Target: bacterial ribosomal subunit interface protein

Target sequence: MQINIKATKMQLTPKIKDYVQEKMDMLERYLGNIPVHNCDVEIGKSVGGQHCGEIYRAEVNLKVPGELLRVEKTEKDLVKAIDKVKDHLRMSIKKYKEKKITKKRKGNIARSEPDQGEN

Starting binder: SEELYRSYKELATKYLSDEDAAEFMRHYRRIERSIGADASRDEIIDKVDPVLDRFLRRAFYRSLREEEEEQ

The two are predicted to dock like this:
Amino acid sequence: MQINIKATKMQLTPKIKDYVQEKMDMLERYLGNIPVHNCDVEIGKSVGGQHCGEIYRAEVNLKVPGELLRVEKTEKDLVKAIDKVKDHLRMSIKKYKEKKITKKRKGNIARSEPDQGEN
Amino acid sequence: SEELYRSYKELATKYLSDEDAAEFMRHYRRIERSIGADASRDEIIDKVDPVLDRFLRRAFYRSLREEEEEQ
Repeated sequence: MQINIKATKMQLTPKIKDYVQEKMDMLERYLGNIPVHNCDVEIGKSVGGQHCGEIYRAEVNLKVPGELLRVEKTEKDLVKAIDKVKDHLRMSIKKYKEKKITKKRKGNIARSEPDQGEN
Repeated sequence: SEELYRSYKELATKYLSDEDAAEFMRHYRRIERSIGADASRDEIIDKVDPVLDRFLRRAFYRSLREEEEEQ
């Protein structure tokens, strides 16, 4: 899958770039035949360094037909942030697919009831 | 199915060492056998994906440790 990666307030090393790429490639199995119009990935350090909480941010914007699937996560570990974004984006893809199946099923029901016509 | 097996094997071969890819594909076959003939493509993916996540994460941290040991 082709992706665009941007890093802010951190260096985009080859290892990190490859890790993002491989996680996004995993999503291709969930996408199946759904075309990807665009996939933008942003990673970086969060503001607020005196907190002991999340200090890395990952965001993905995945453009598919009719919808933009966006997920953002903040974690103490960059790898965890990337993994969580991939996992939650997987759930968003699942919901997108279920929405398309439901819409197609309603259309099929209407066509299979010719007696009622304009329902 | 063979399409999904080939897809995961290609992905594992691309991103994992030969040893790790072989180990992952053994897990894939175990999951495929245990889940049954009625399992959908998405059901198989849901069970396999977390395993591949673990393998990729382990490989990433292993490579970082190896760099530290070279210094």

All structures and binding outcomes here are computed predictions, and none has been measured.

## Mutant 1: D42E

D42E leaves the binder's predicted hold on the target about the same. On binder helix 3, D42 forms a salt bridge with target K97, whereas the longer glutamate only grazes target K94. That bridge appears dispensable, and the starting design remains the incumbent.

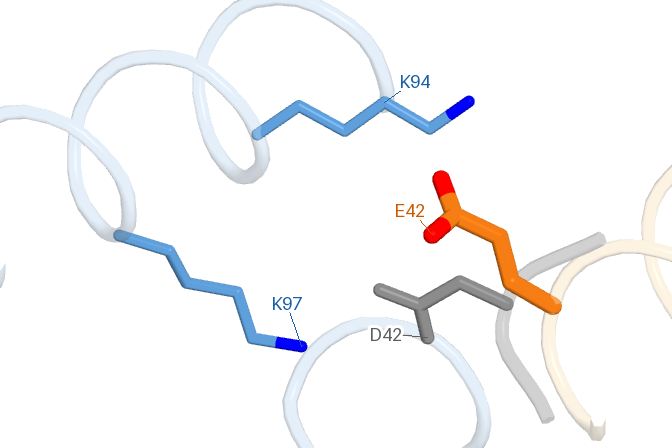
D42E with target K94 and K97, showing the old side chain in gray, the new one in orange and target residues in blue. The close-ups each come from a single predicted structure, whose polar contacts are dashed; the discussion ignores those that don't recur across predictions.

## Mutant 2: I45F+Y61H

The I45F+Y61H mutant's affinity is predicted to fall below the incumbent's. F45 rests against target R29 and Y30, as isoleucine does. H61, however, hardly reaches target D77 and V79, giving up the tyrosine's hydrogen bond to the first and packing against the second. Binder D46 also loses its hydrogen bond to target Y30. Either substitution could be responsible, and neither is kept.

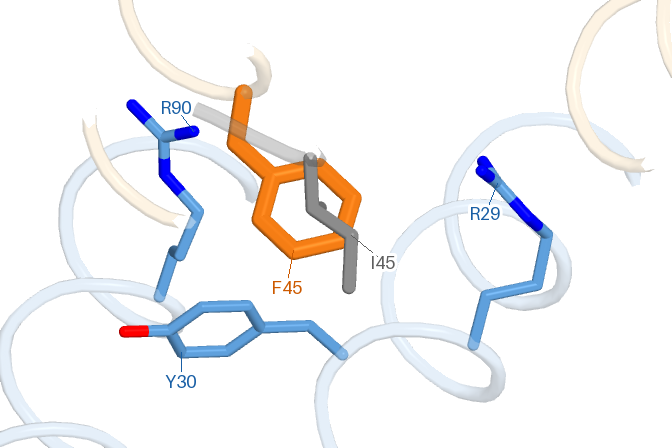
I45F with target R29, Y30 and R90.

## Mutant 3: L4A

Introducing L4A lowers predicted affinity. On binder helix 1, L4 only brushes target R29, and alanine makes no lasting contact. So small a change in contacts does not readily explain the result, though leucine may also support the binder's own fold. L4 stays.

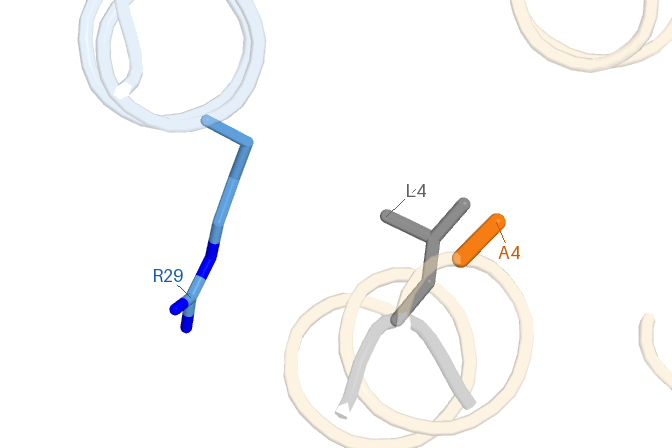
L4A with target R29.

## Mutant 4: R57N

The binder carrying R57N roughly matches the incumbent in predicted binding. Binder R57 lies against target V79 and forms a salt bridge with D83, but sits near the like-charged K23. Asparagine instead hydrogen-bonds to target Y19 and D83. These bonds and the removal of repulsion plausibly offset the lost bridge and packing. The incumbent is unchanged.

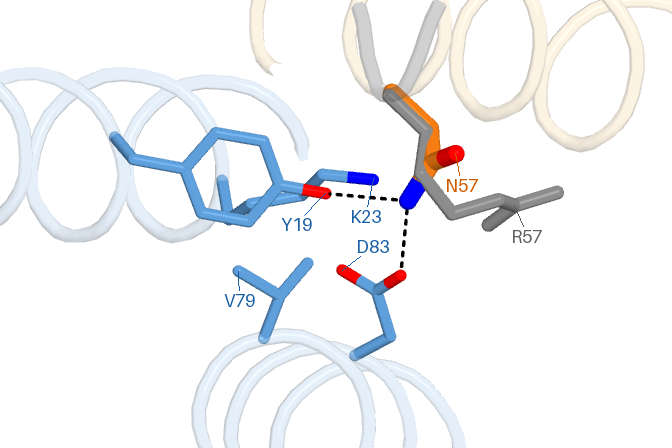
R57N with target Y19, K23, V79 and D83.

## Mutant 5: L11P+D53P

With L11P+D53P, the predicted interaction is severely undermined. In the incumbent, binder L11 and D53 both lie against target M26, and D53 forms salt bridges with target K23 and K86. The mutant cannot be placed reliably, so its contacts are unknown. Proline lacks the backbone NH that a helix needs, and placing one in each of helices 1 and 3 probably distorts the binding face. Both are discarded.

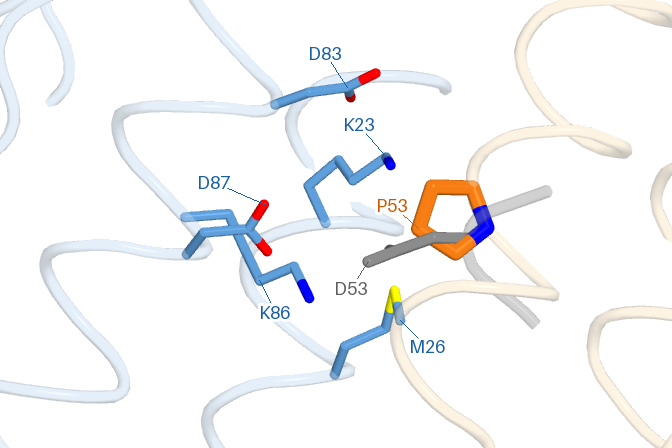
D53P with target K23, M26, D83, K86 and D87.

## Mutant 6: I45T+E67Q

I45T+E67Q loosens the predicted hold. The smaller, more polar T45 keeps contact with target Y30 but loses R29. Q67 still touches target K15, without the glutamate's salt bridge. Hydrogen bonds from binder R41 to the target R29 backbone and from binder D46 to target Y30 also disappear, although binder D49 gains one to Y30. The cost cannot be assigned to either substitution, and both are dropped.

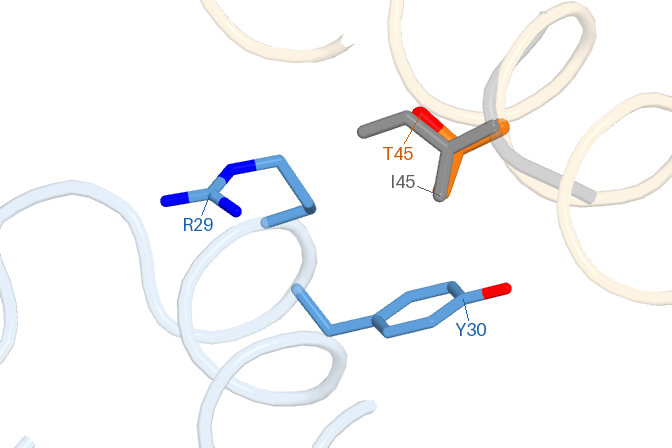
I45T with target R29 and Y30.

## Mutant 7: D53Y

The D53Y mutant's predicted affinity sinks far below the incumbent's. Tyrosine lies against target K23, M26 and K86, but the aspartate's salt bridges to those lysines are gone, and binder L56 loses contact with K23. A bulky ring probably crowds this central position and keeps the helices from settling together. D53 stays.

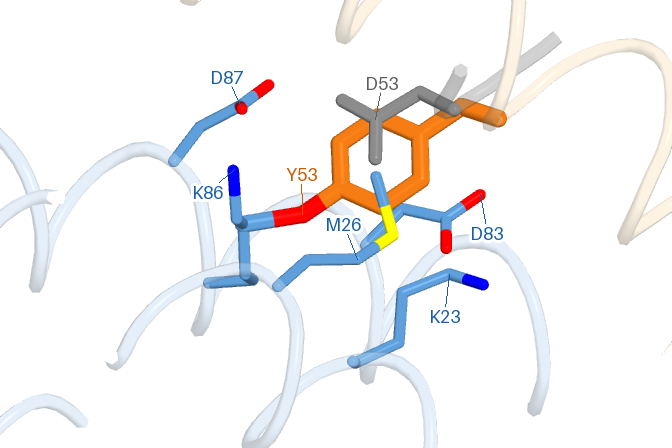
D53Y with target K23, M26, D83, K86 and D87.

## Mutant 8: Y15L+I45F

Introducing Y15L+I45F decreases predicted affinity. On binder helix 1, Y15 covers target E22 and D25 and hydrogen-bonds to D25, while leucine has no polar group and reaches only E22. F45 keeps target Y30 but loses R29, and the links from binder D46 and D49 to target Y30 and K86, respectively, break. Both losing mutants with F45 carry a second substitution, so its own effect is unresolved. The pair is not kept.

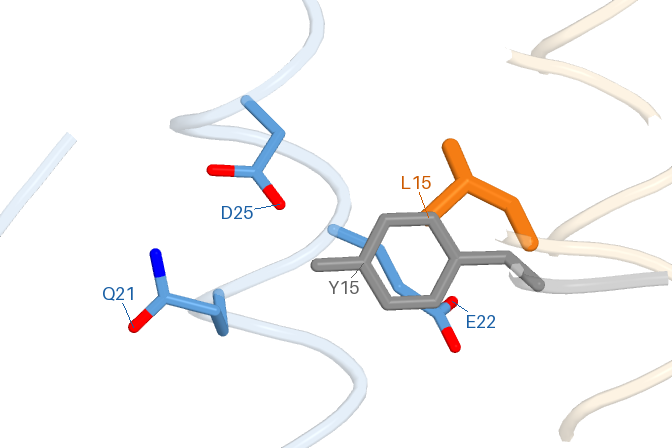
Y15L with target Q21, E22 and D25.

## Mutant 9: Y15H

The binder carrying Y15H is predicted to bind about as well as the incumbent. Like tyrosine, histidine rests on target E22 and hydrogen-bonds to target D25. This suggests that a ring with a hydrogen-bond donor is enough beside these acidic residues. Y15 is retained.

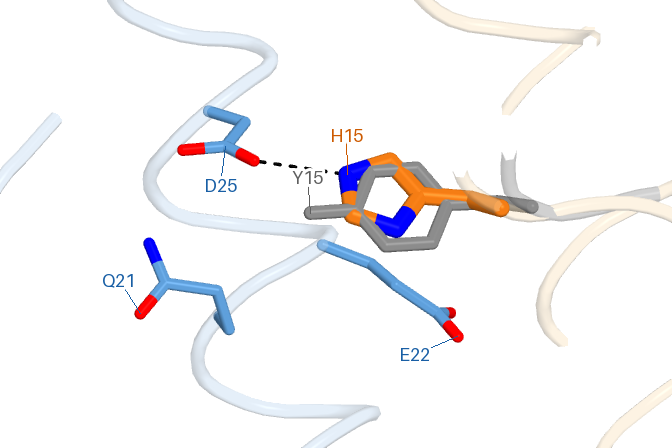
Y15H with target Q21, E22 and D25.

## Mutant 10: R41F

R41F weakens the predicted interaction. On binder helix 3, R41 hydrogen-bonds to the backbone of target R29. The phenylalanine side chain cannot donate such a bond and finds no stable contact, and binder D46 loses its bond to target Y30. The loss probably reflects poorer anchoring at this end of the interface, and R41 stays.

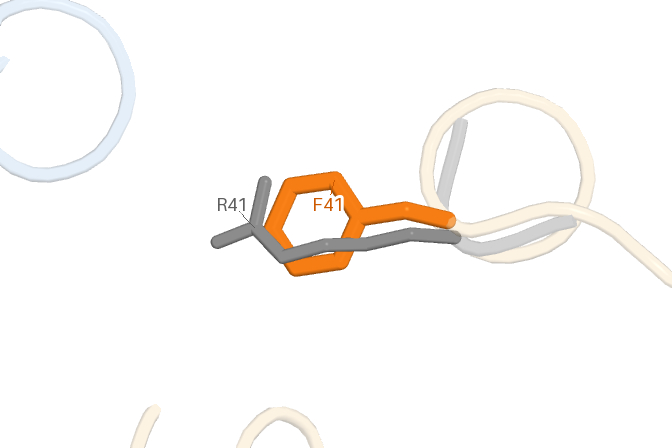
R41F, with the old binder overlaid on the new pose and no target residue near enough to draw.

## Mutant 11: L56K

L56K makes the predicted hold much looser. Binder L56 nestles among target E22, K23 and M26. Lysine gains a salt bridge to E22 and still touches the other two, but helix 1 suffers: binder L11 leaves target M26, and binder Y15 leaves target D25. The bridge apparently cannot pay for putting a charge into this closely packed patch. Leucine is kept.

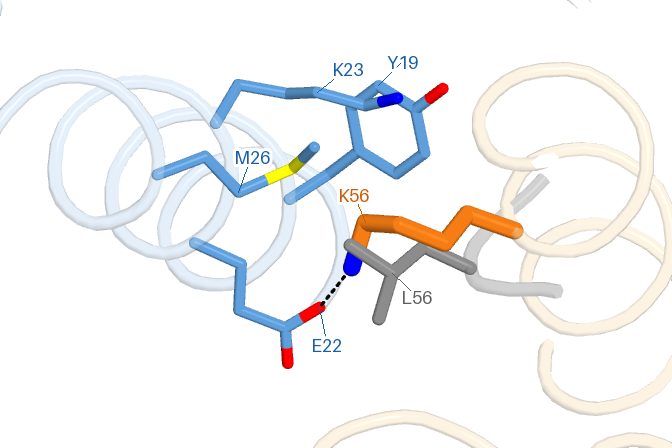
L56K with target Y19, E22, K23 and M26.

## Mutant 12: R57M

The R57M mutant's affinity is expected to drop below the incumbent's. Methionine preserves the packing against target V79 and removes the repulsion from target K23, but forms no bond to target D83. Since asparagine bonds to D83 and is tolerated, polar contact seems to matter more here than hydrophobic contact. R57 stays.

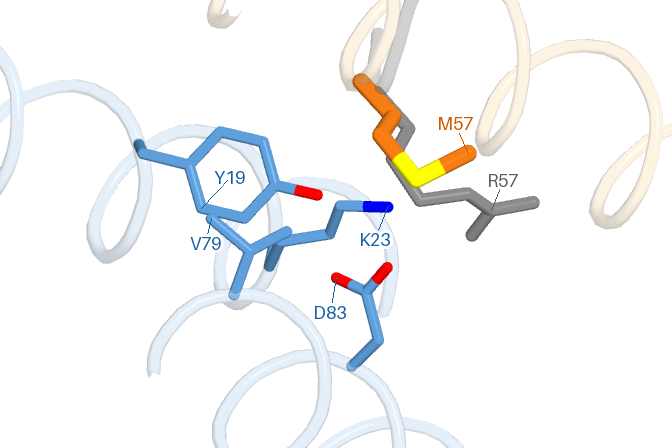
R57M with target Y19, K23, V79 and D83.

## Mutant 13: R41W+F60W

Introducing R41W+F60W reduces predicted affinity. W41, like F41, loses the bond to the target R29 backbone and makes no lasting contact. W60 keeps the phenylalanine's contacts with target K15, Y19 and V79 and adds I16, but binder L56 and R57 slip off target M26 and V79, respectively. Replacing R41 could alone account for the decline, so W60's effect is uncertain. Neither is carried forward.

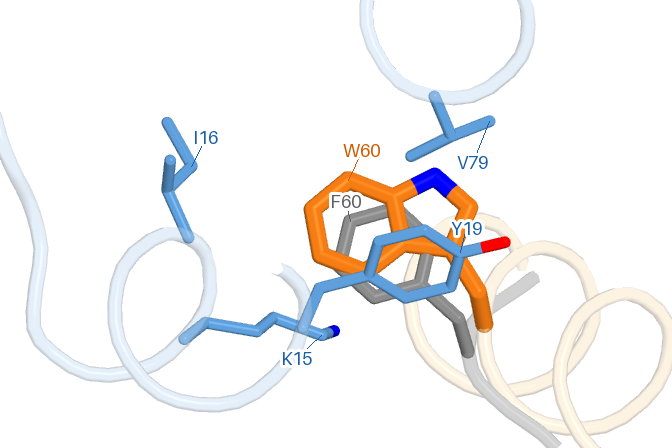
F60W with target K15, I16, Y19 and V79.

## Mutant 14: Y15K+D49M

The binder carrying Y15K+D49M falls far short of the incumbent in predicted binding. Binder K15 forms a salt bridge with target E22 but abandons the tyrosine's contacts with D25. M49 lies against target M26 and R90, giving up the aspartate's salt bridge to K86. Binder L11, D46 and L56 lose contacts too. Disruption on both helices probably outweighs the new bridge, and both substitutions are dropped.

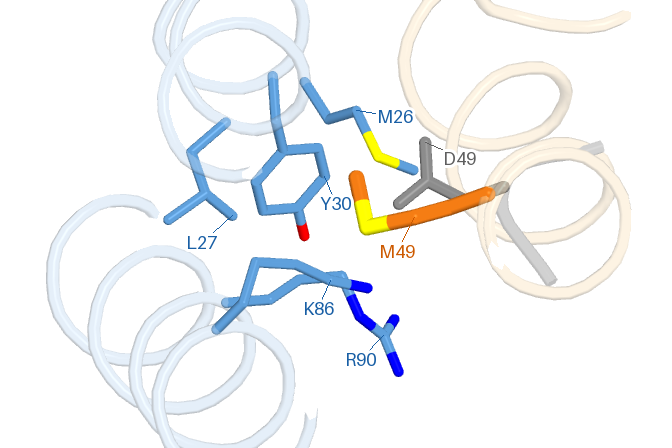
D49M with target M26, L27, Y30, K86 and R90.

## Mutant 15: L11F

L11F reinforces the predicted interaction. On binder helix 1, leucine touches only target M26, whereas phenylalanine spreads across E22, D25 and M26. The broad ring probably covers the methionine and the neighboring side-chain carbons more fully. The gain comes despite binder D49 losing its salt bridge to target K86, and this mutant becomes the incumbent.

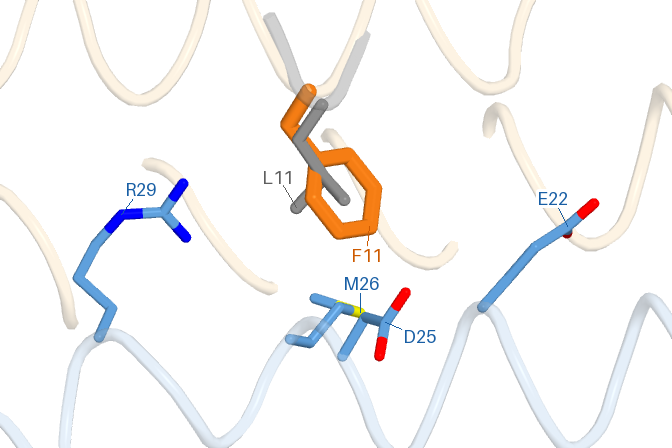
L11F with target E22, D25, M26 and R29.

## Mutant 16: I45M+D53S

I45M+D53S tightens the predicted hold relative to the L11F incumbent. M45 keeps the packing against target R29 and Y30 and adds a hydrogen bond to Y30 involving backbone. S53 stays against target M26, replaces the aspartate's salt bridges with hydrogen bonds to target K23, and removes a negative charge near target D87. Binder D46 and D49 gain salt bridges to target K94 and K86, respectively, while binder R41 loses its backbone bond.

A flexible methionine and a small serine may let helix 3 seat better, which fits the poor result with bulky Y53, but their contributions cannot be separated. Both join L11F in the new incumbent.

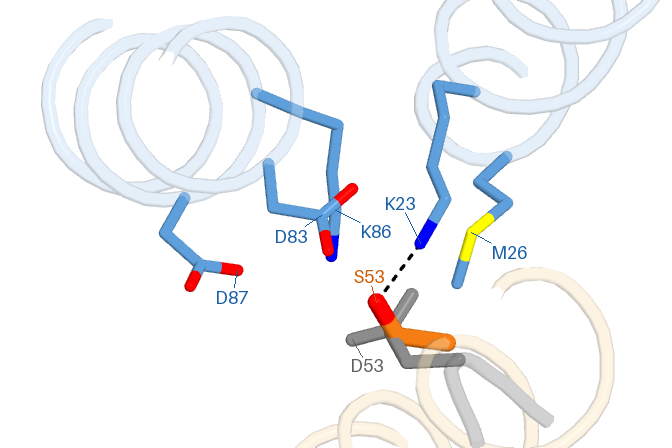
D53S with target K23, M26, D83, K86 and D87.

## Mutant 17: Y8W+L52I

The Y8W+L52I mutant's predicted affinity lies far below the incumbent's. W8 still contacts target R29 and I52 still contacts target M26, so the direct contacts explain little. Nearby, binder L4 leaves R29, and binder S7 and M45 lose backbone-mediated hydrogen bonds to target R29 and Y30, respectively. A larger ring or a beta-branched side chain may disturb the fit between the helices. Neither is kept.

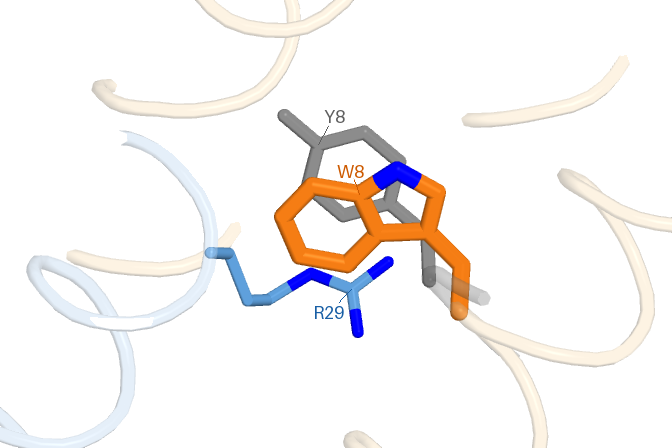
Y8W with target R29.

## Mutant 18: D49N

Introducing D49N lowers predicted affinity. In the incumbent, binder D49 forms salt bridges with target K86 and R90, despite lying near D87. Neutral asparagine instead touches target M26 and hydrogen-bonds to Y30, and binder D46 loses its bridge to target K94. The two residues are nearly the same size, so the lost charge is the likely cause. D49 stays.

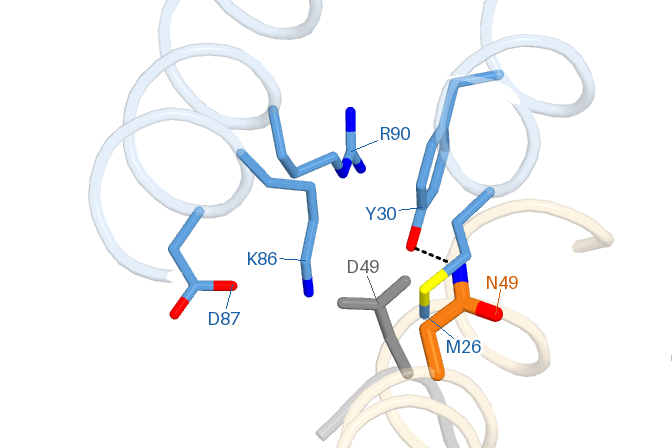
D49N with target M26, Y30, K86, D87 and R90.

## Mutant 19: Y15W+L56V

The binder carrying Y15W+L56V is roughly level with the incumbent in predicted binding. W15 preserves the hydrogen bond to target D25, as histidine does, and lies along target D18, Q21 and E22. V56 keeps target E22 and K23 but exchanges M26 for Y19. Both substitutions may be neutral, or their effects may cancel. The incumbent stands.

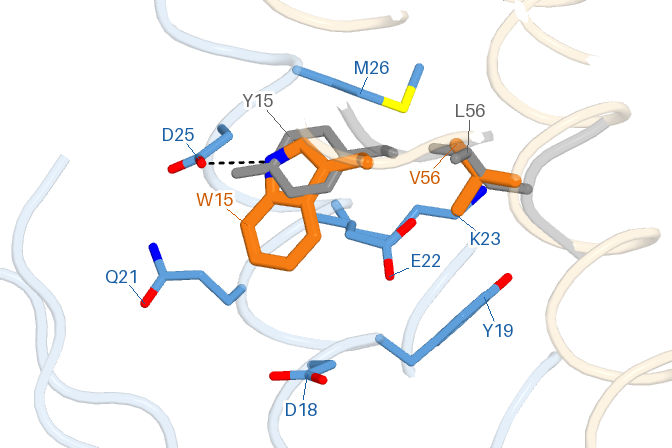
Y15W+L56V with target D18, Y19, Q21, E22, K23, D25 and M26.

## What the predictions favor

The best design carries L11F+I45M+D53S. It is predicted to bind far better than the starting design, with a confidently modelled interface.

Final binder: SEELYRSYKEFATKYLSDEDAAEFMRHYRRIERSIGADASRDEIMDKVDPVLSRFLRRAFYRSLREEEEEQ

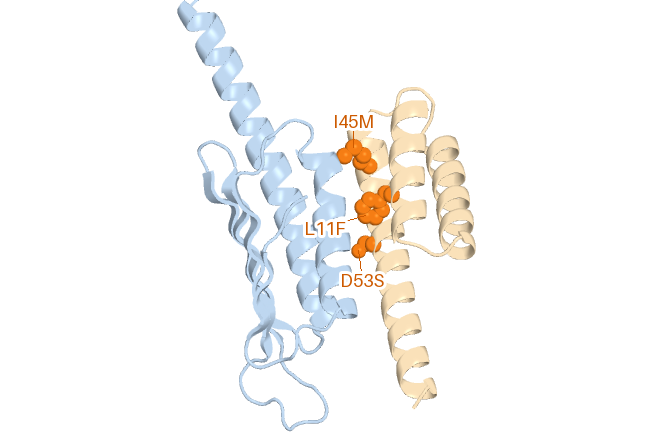
The final complex, with the target in pale blue, the binder in pale orange and side chains that differ from the start as orange spheres.

The predictions favor hydrophobic cover around target M26, supplied by binder F11, L52 and L56, with a small polar residue at binder position 53 facing target K23. Of these, only F11 is shown to help on its own. Binder position 15 suits a ring that can donate a hydrogen bond to target D25.

At one end of the interface, binder L4, S7, Y8 and M45 surround target R29, and binder D46 hydrogen-bonds to target Y30, a bond missing from many weaker mutants. Binder position 49 favors an acid facing target K86 and R90. At the other end, position 57 favors a polar partner for target D83. Binder F60 and Y61 cover target V79 and its surroundings, although neither is varied alone.

The predictions argue against prolines in the contact helices, a bulky ring at binder position 53, lysine at 56, and replacing R41 with an aromatic residue or L4 with alanine. Even the conservative-looking Y8W+L52I carries a large predicted cost, and a new salt bridge is a poor trade when it displaces the packing around target M26.